# Side-chain changes in a minibinder against Shewanella NapD

The target, the chaperone NapD: MNQEFHITSLVIHATSKSVEDIKQRLSALVGAEIHAVTDEGKFVVTLEGETQRSILDNVEAINAFEGVINSSLIYHQVDPVEQKSEEHHEH

The starting binder, 69 residues long: SPRLELLAEMYIERPGEISEREIRELAQLAAQEGDVEFARRAKITARRLGDPKLFAIFYAVEMFLIASD

A model of the two together, with the target as the first chain:
Amino acid sequence: MNQEFHITSLVIHATSKSVEDIKQRLSALVGAEIHAVTDEGKFVVTLEGETQRSILDNVEAINAFEGVINSSLIYHQVDPVEQKSEEHHEH
Amino acid sequence: SPRLELLAEMYIERPGEISEREIRELAQLAAQEGDVEFARRAKITARRLGDPKLFAIFYAVEMFLIASD
Repeated sequence: MNQEFHITSLVIHATSKSVEDIKQRLSALVGAEIHAVTDEGKFVVTLEGETQRSILDNVEAINAFEGVINSSLIYHQVDPVEQKSEEHHEH
Repeated sequence: SPRLELLAEMYIERPGEISEREIRELAQLAAQEGDVEFARRAKITARRLGDPKLFAIFYAVEMFLIASD
């Protein structure tokens, strides 16, 4: 079991009429948390997950939400959850 | 606003006394009120605390406000 802790923050730009629907959809994404939202349709969201794949899948899902115009990735950090095991020296 | 100022002072001066709920409220208020200077200070404070989640939050608030300005 090789797990990491990933945290990413995004700014999401969406149409104002979609704000409530997007709030609901974000609440259903595992590892997503809303930290700010405006009536104009801007969101600050963090995504947490055990793999880079899970973060990317959530970003792709967010970009596919009806009413999302775009998203901007602001910050991403990866930390090991347990001791690192050297299997591949990929960094 | 008085609420933002209260929470901001608590977070900056006494970060161990602020709850997760209060931090969430702080991020929301900073974004709504357009206080980019506070967002920047909050990001720097998060770095001092070694808290990558708080850093990610306030960095995103800072960038959100810069793009809006």

The site lies mainly on NapD's β-strands, where nonpolar Ile7, Val11, Val44 and Ile74 mix with His35, Tyr75 and charged Glu33, Lys42 and Glu48. The binder meets it with helices 2 and 4. Every structure and outcome here is a computed view of the interface, not a laboratory measurement.

Each design makes one change to the parent sequence, meaning the best so far, and only improvements are carried forward.

## Design 1

Problem: Binder Ile57, in helix 4, rests against NapD's His35. How does Ile57Thr affect the thermodynamic favourability of binding?

Solution: It is predicted to go up, and the change is kept. Thr57 still meets His35, and binder Lys53 joins it, while binder Pro52 and Phe64 ease off target Gln77 and Val44, respectively. A smaller, more polar side chain may suit the histidine's surroundings.

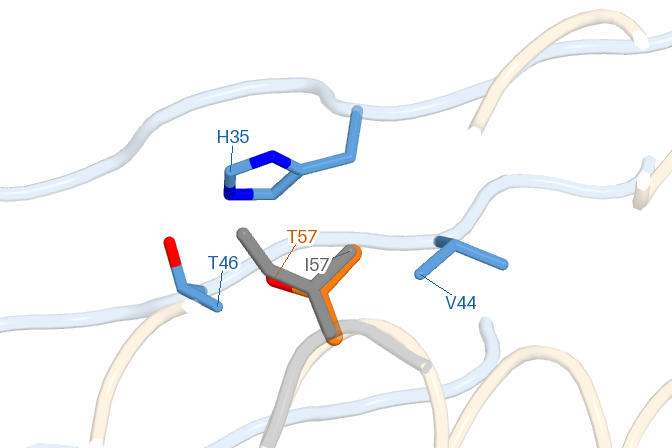
Ile57Thr with target His35, Val44 and Thr46, showing the old side chain in gray, the new in orange and target residues in blue. In every panel, a dashed line is a polar contact in that particular model; the text follows the consensus of the predictions, so the two can differ.

## Design 2

Problem: Binder Gln32, in helix 2, grazes NapD's Val37 and Thr38. Would Gln32Met hurt the binder's grip?

Solution: No, predicted binding holds about steady. Methionine settles against Thr38, apparently adding too little to matter.

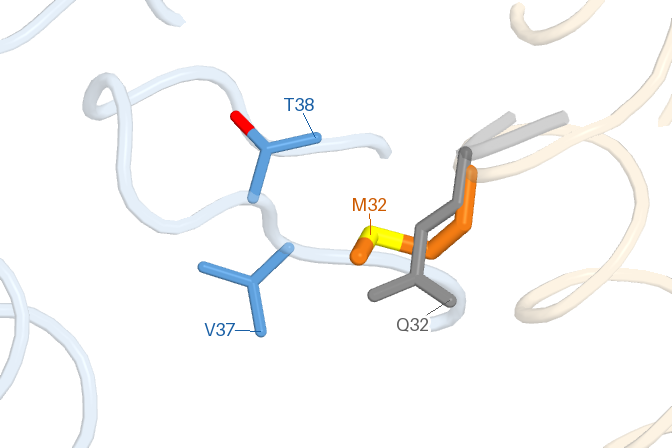
Gln32Met with target Val37 and Thr38.

## Design 3

Problem: Binder Pro52, in helix 4, lightly brushes NapD's Ile7, Gln77 and Asp79. Is Pro52Asn deleterious to binding?

Solution: Yes, it is predicted to be. Asn52 does contact Gln77 and hydrogen-bond to Asp79, and binder Lys53 gains packing against target Glu48. Losing proline's rigidity may outweigh these additions.

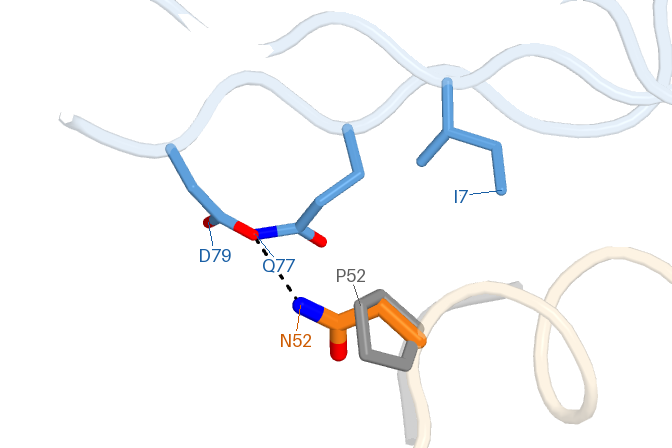
Pro52Asn with target Ile7, Gln77 and Asp79.

## Design 4

Problem: Binder Lys53, in helix 4, lies against NapD's Ile7 and His35 and forms salt bridges with Glu33 and Glu48. How does Lys53Asp affect the favourability of binding?

Solution: It falls sharply in the prediction, and the binder has no reliable placement. Aspartate likely faces repulsion from the glutamates that lysine attracts.

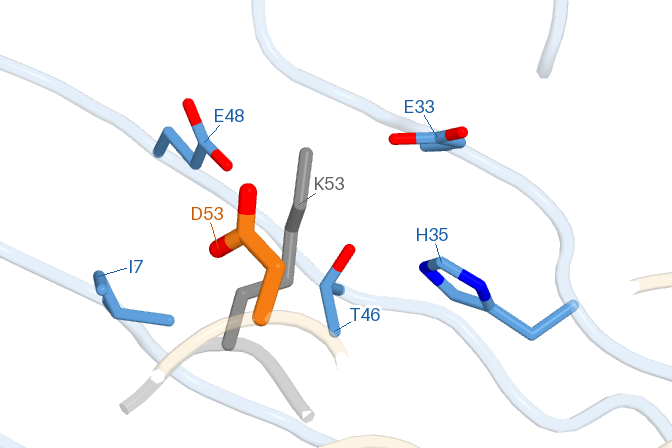
Lys53Asp with target Ile7, Glu33, His35 and Glu48.

## Design 5

Problem: Binder Gln32 sits just within reach of NapD's Val37 and Thr38. Would Gln32Phe loosen the binder's hold?

Solution: Yes, it is expected to weaken binding. The ring finds no lasting partner, and binder Lys53 loses contact with target His35. A rigid aromatic group may fit this edge less easily than flexible glutamine or methionine.

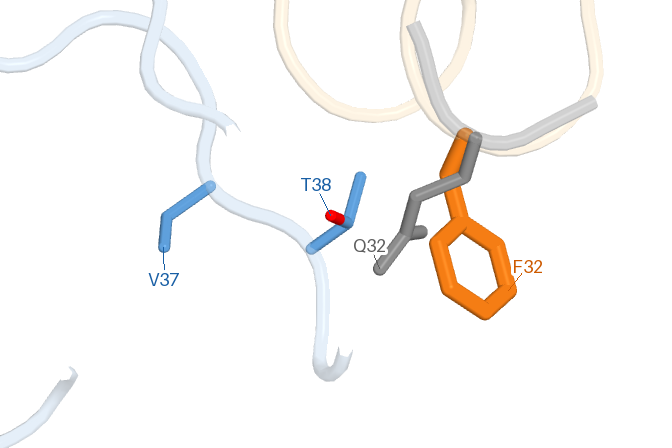
Gln32Phe with target Val37 and Thr38.

## Design 6

Problem: Binder Thr57 touches NapD's His35. Is Thr57His deleterious to binding?

Solution: Yes, severely so in the prediction, which gives no dependable bound arrangement. The ring is probably too bulky for a space that accepts isoleucine and favours threonine.

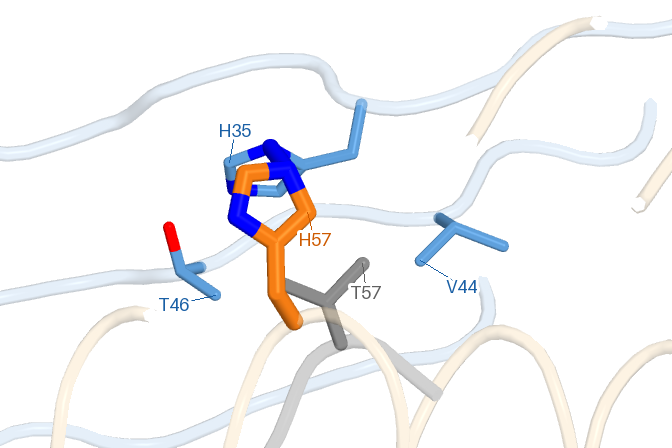
Thr57His with target His35, Val44 and Thr46.

## Design 7

Problem: Binder Lys53 pairs with NapD's Glu33 and Glu48 while touching Ile7 and His35. What does Lys53Tyr do to the favourability of binding?

Solution: It is computed to drop steeply, leaving the binder's position uncertain. Tyrosine, like aspartate, cannot replace the salt bridges, which suggests that the positive charge matters.

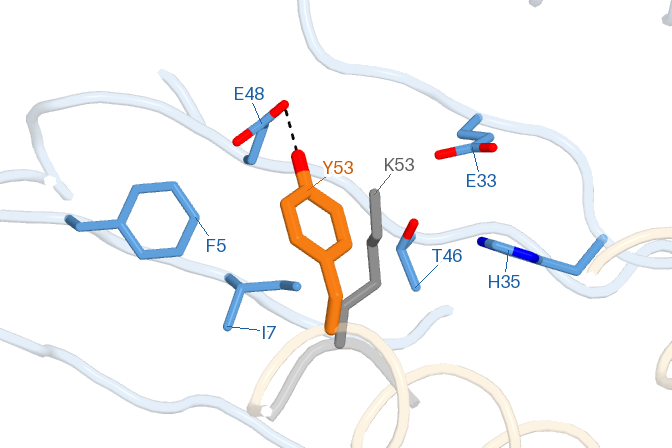
Lys53Tyr with target Phe5, Ile7, Glu33, His35 and Glu48.

## Design 8

Problem: Binder Arg47, in helix 3, skims NapD's Tyr75 and Gln77. Would Arg47Ile hurt the binder's grip?

Solution: Yes, modelled binding weakens. Isoleucine makes no consistent target contact, and binder Lys53 slips off target His35. The contacts at position 47 do not readily explain this.

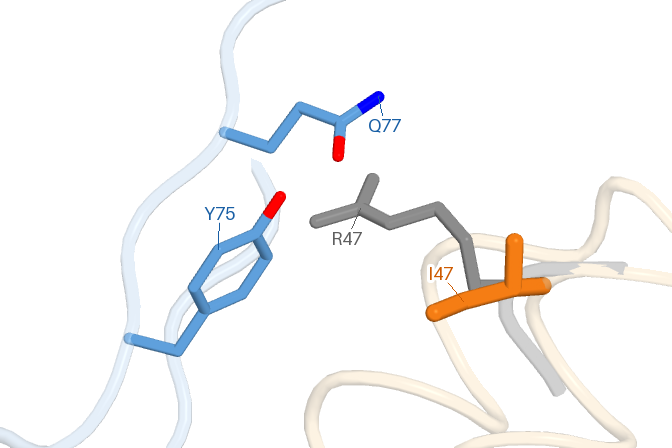
Arg47Ile with target Tyr75 and Gln77.

## Design 9

Problem: Binder Phe64, in helix 4, nestles against NapD's Val11, Thr38 and Lys42. Is Phe64Gly deleterious to binding?

Solution: Yes, the predicted loss is large, and no trustworthy complex emerges. Glycine probably leaves this patch uncovered and may also destabilize the helix.

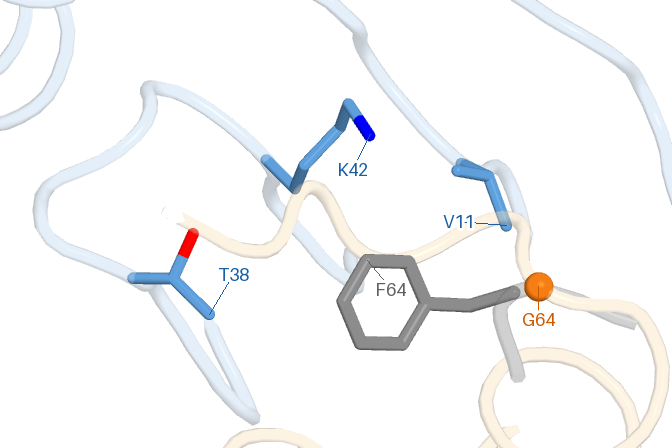
Phe64Gly laid onto the parent sequence's pose, with target Val11, Thr38 and Lys42.

## Design 10

Problem: Binder Phe55, in helix 4, leans on NapD's Tyr75. How is the favourability of binding affected by Phe55Met?

Solution: It is predicted to fall a long way. Methionine still touches Tyr75, and binder Pro52, Ala56 and Phe64 gain contacts with target Gln77, Ile7 and Val44, respectively, while binder Lys53 loses target His35. An aromatic ring may support Tyr75 in a way a flexible chain cannot.

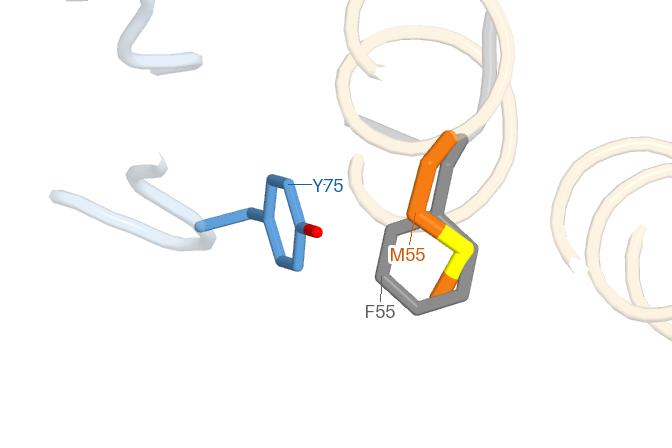
Phe55Met with target Tyr75.

## Design 11

Problem: Binder Ala27, in helix 2, scarcely reaches NapD's His35 and Ala36. Would Ala27Ile weaken the binder's hold?

Solution: No, it is predicted to improve it, and the change is kept. Isoleucine presses against His35, plausibly filling space that alanine leaves open.

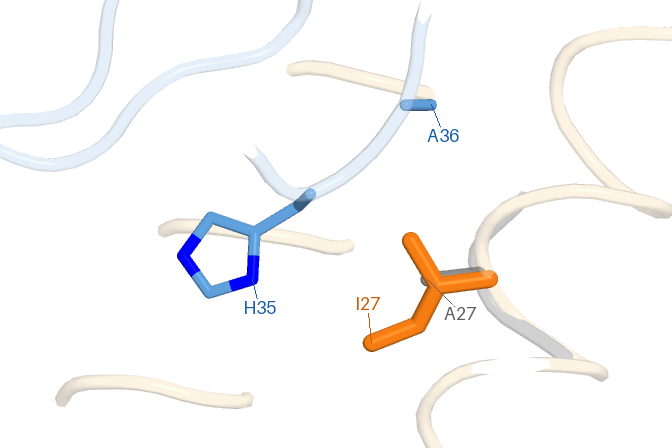
Ala27Ile with target His35 and Ala36.

## Design 12

Problem: Binder Gln28, in helix 2, covers NapD's Ala36 and hydrogen-bonds to the backbone of Val37. Is Gln28Thr deleterious to binding?

Solution: Yes, the computed penalty is heavy. Threonine gives up those contacts and bonds to the backbone of target His35 instead. Glutamine's length seems necessary to reach Val37.

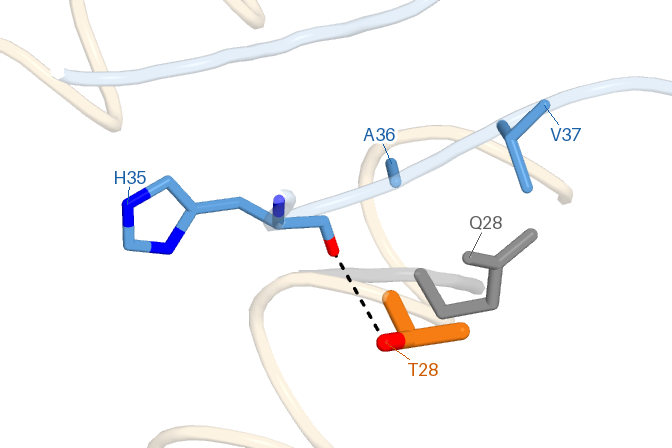
Gln28Thr with target His35, Ala36 and Val37.

## Design 13

Problem: Binder Phe64 contacts NapD's Val11, Thr38 and Lys42. How does Phe64Leu affect the favourability of binding?

Solution: It rises in the prediction, and the change is kept. Leucine retains Val11 and Lys42, while binder Gln32 now meets target Thr38 and Asp39 and hydrogen-bonds to the latter's backbone. Leucine may let helix 2 settle closer while preserving nonpolar cover that glycine lacks.

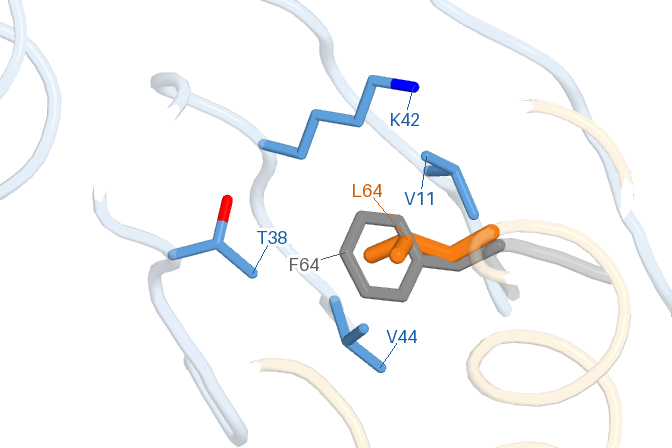
Phe64Leu with target Val11, Thr38, Lys42 and Val44.

## Design 14

Problem: Binder Pro52 makes glancing contact with NapD's Ile7 and Gln77. Would Pro52Val hurt the binder's grip?

Solution: No, binding is expected to stay much the same, so proline remains. Valine rests against Gln77 and, unlike asparagine, may offer enough nonpolar contact to offset losing proline.

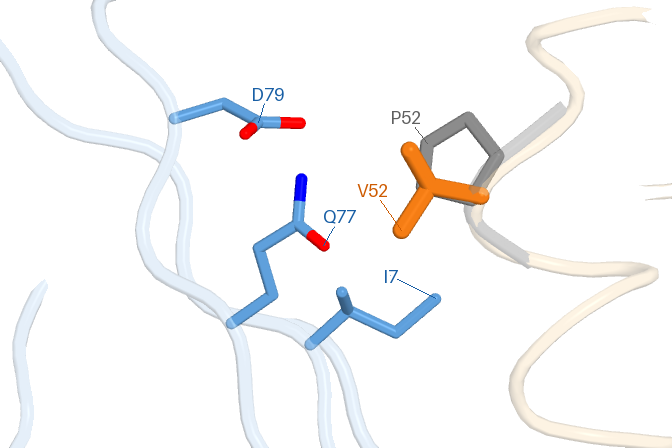
Pro52Val with target Ile7, Gln77 and Asp79.

## Design 15

Problem: Binder Ile23, in helix 2, has no persistent contact with NapD. Is Ile23Val deleterious to binding?

Solution: No, it is predicted to be roughly neutral. Valine also stays clear of the target, which probably explains the indifference.

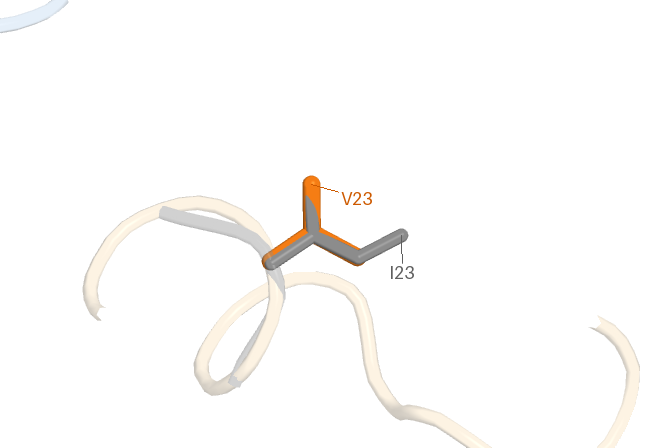
Ile23Val, with no target residue near enough to draw.

## Design 16

Problem: Binder Tyr59, in helix 4, lies across NapD's Ile74 and Tyr75. How does Tyr59Phe affect the favourability of binding?

Solution: It is essentially unaffected in the prediction. Phenylalanine keeps the same partners, suggesting that the hydroxyl contributes little.

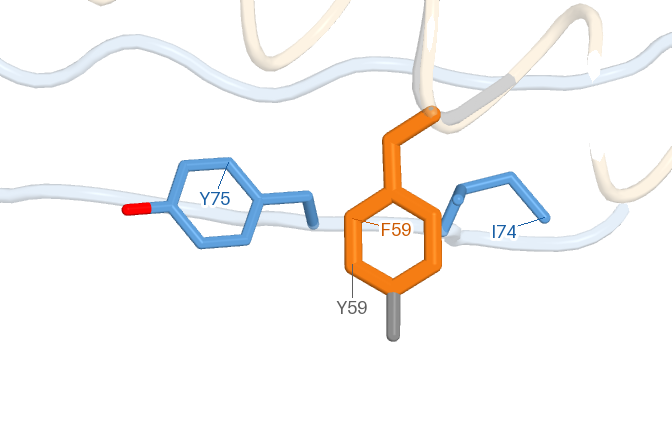
Tyr59Phe with target Ile74 and Tyr75.

## Design 17

Problem: Binder Arg24, in helix 2, forms a salt bridge with NapD's Glu33 in the starting design but only grazes His35 in the parent sequence. Would Arg24Lys loosen the binder's hold?

Solution: No, modelled binding stays about level. Lysine keeps the charge and only brushes Glu33, so one marginal contact seems to replace another.

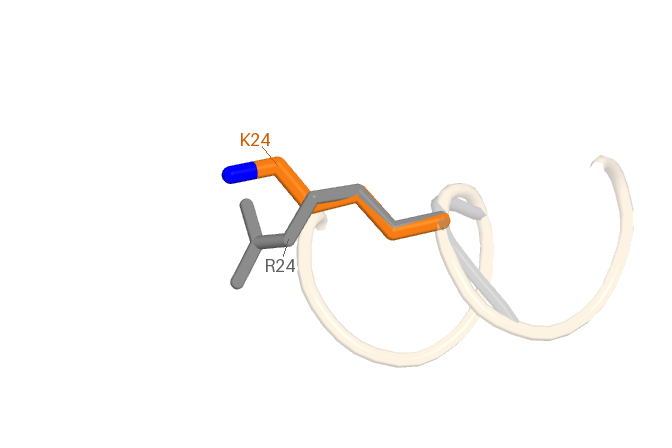
Arg24Lys, with no target residue near enough to draw.

## What NapD wants from a binder

The best design is Ala27Ile + Ile57Thr + Phe64Leu, predicted to bind far better than the start: SPRLELLAEMYIERPGEISEREIRELIQLAAQEGDVEFARRAKITARRLGDPKLFATFYAVEMLLIASD

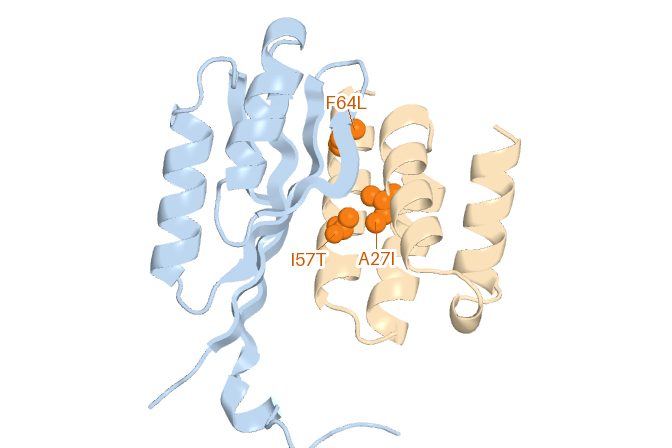
The final complex, with NapD in pale blue, the binder in pale orange and side chains that differ from the start as orange spheres.

The predictions favour a binder anchored by Lys53, whose positive charge meets target Glu33 and Glu48; Phe55, whose ring meets target Tyr75; and Gln28, whose long polar side chain reaches the backbone of target Val37. Around NapD's His35, they prefer a larger nonpolar residue at binder position 27 and compact threonine at 57. Over target Val11 and Lys42, position 64 does best with a medium-sized hydrophobic side chain such as leucine.

They argue against aspartate or tyrosine at binder position 53, methionine at 55, threonine at 28, histidine at 57 and glycine at 64, and less strongly against phenylalanine at 32, isoleucine at 47 and asparagine at 52. Conservative changes at 23, 24 and 59 are tolerated, and an added contact alone does not ensure better predicted binding.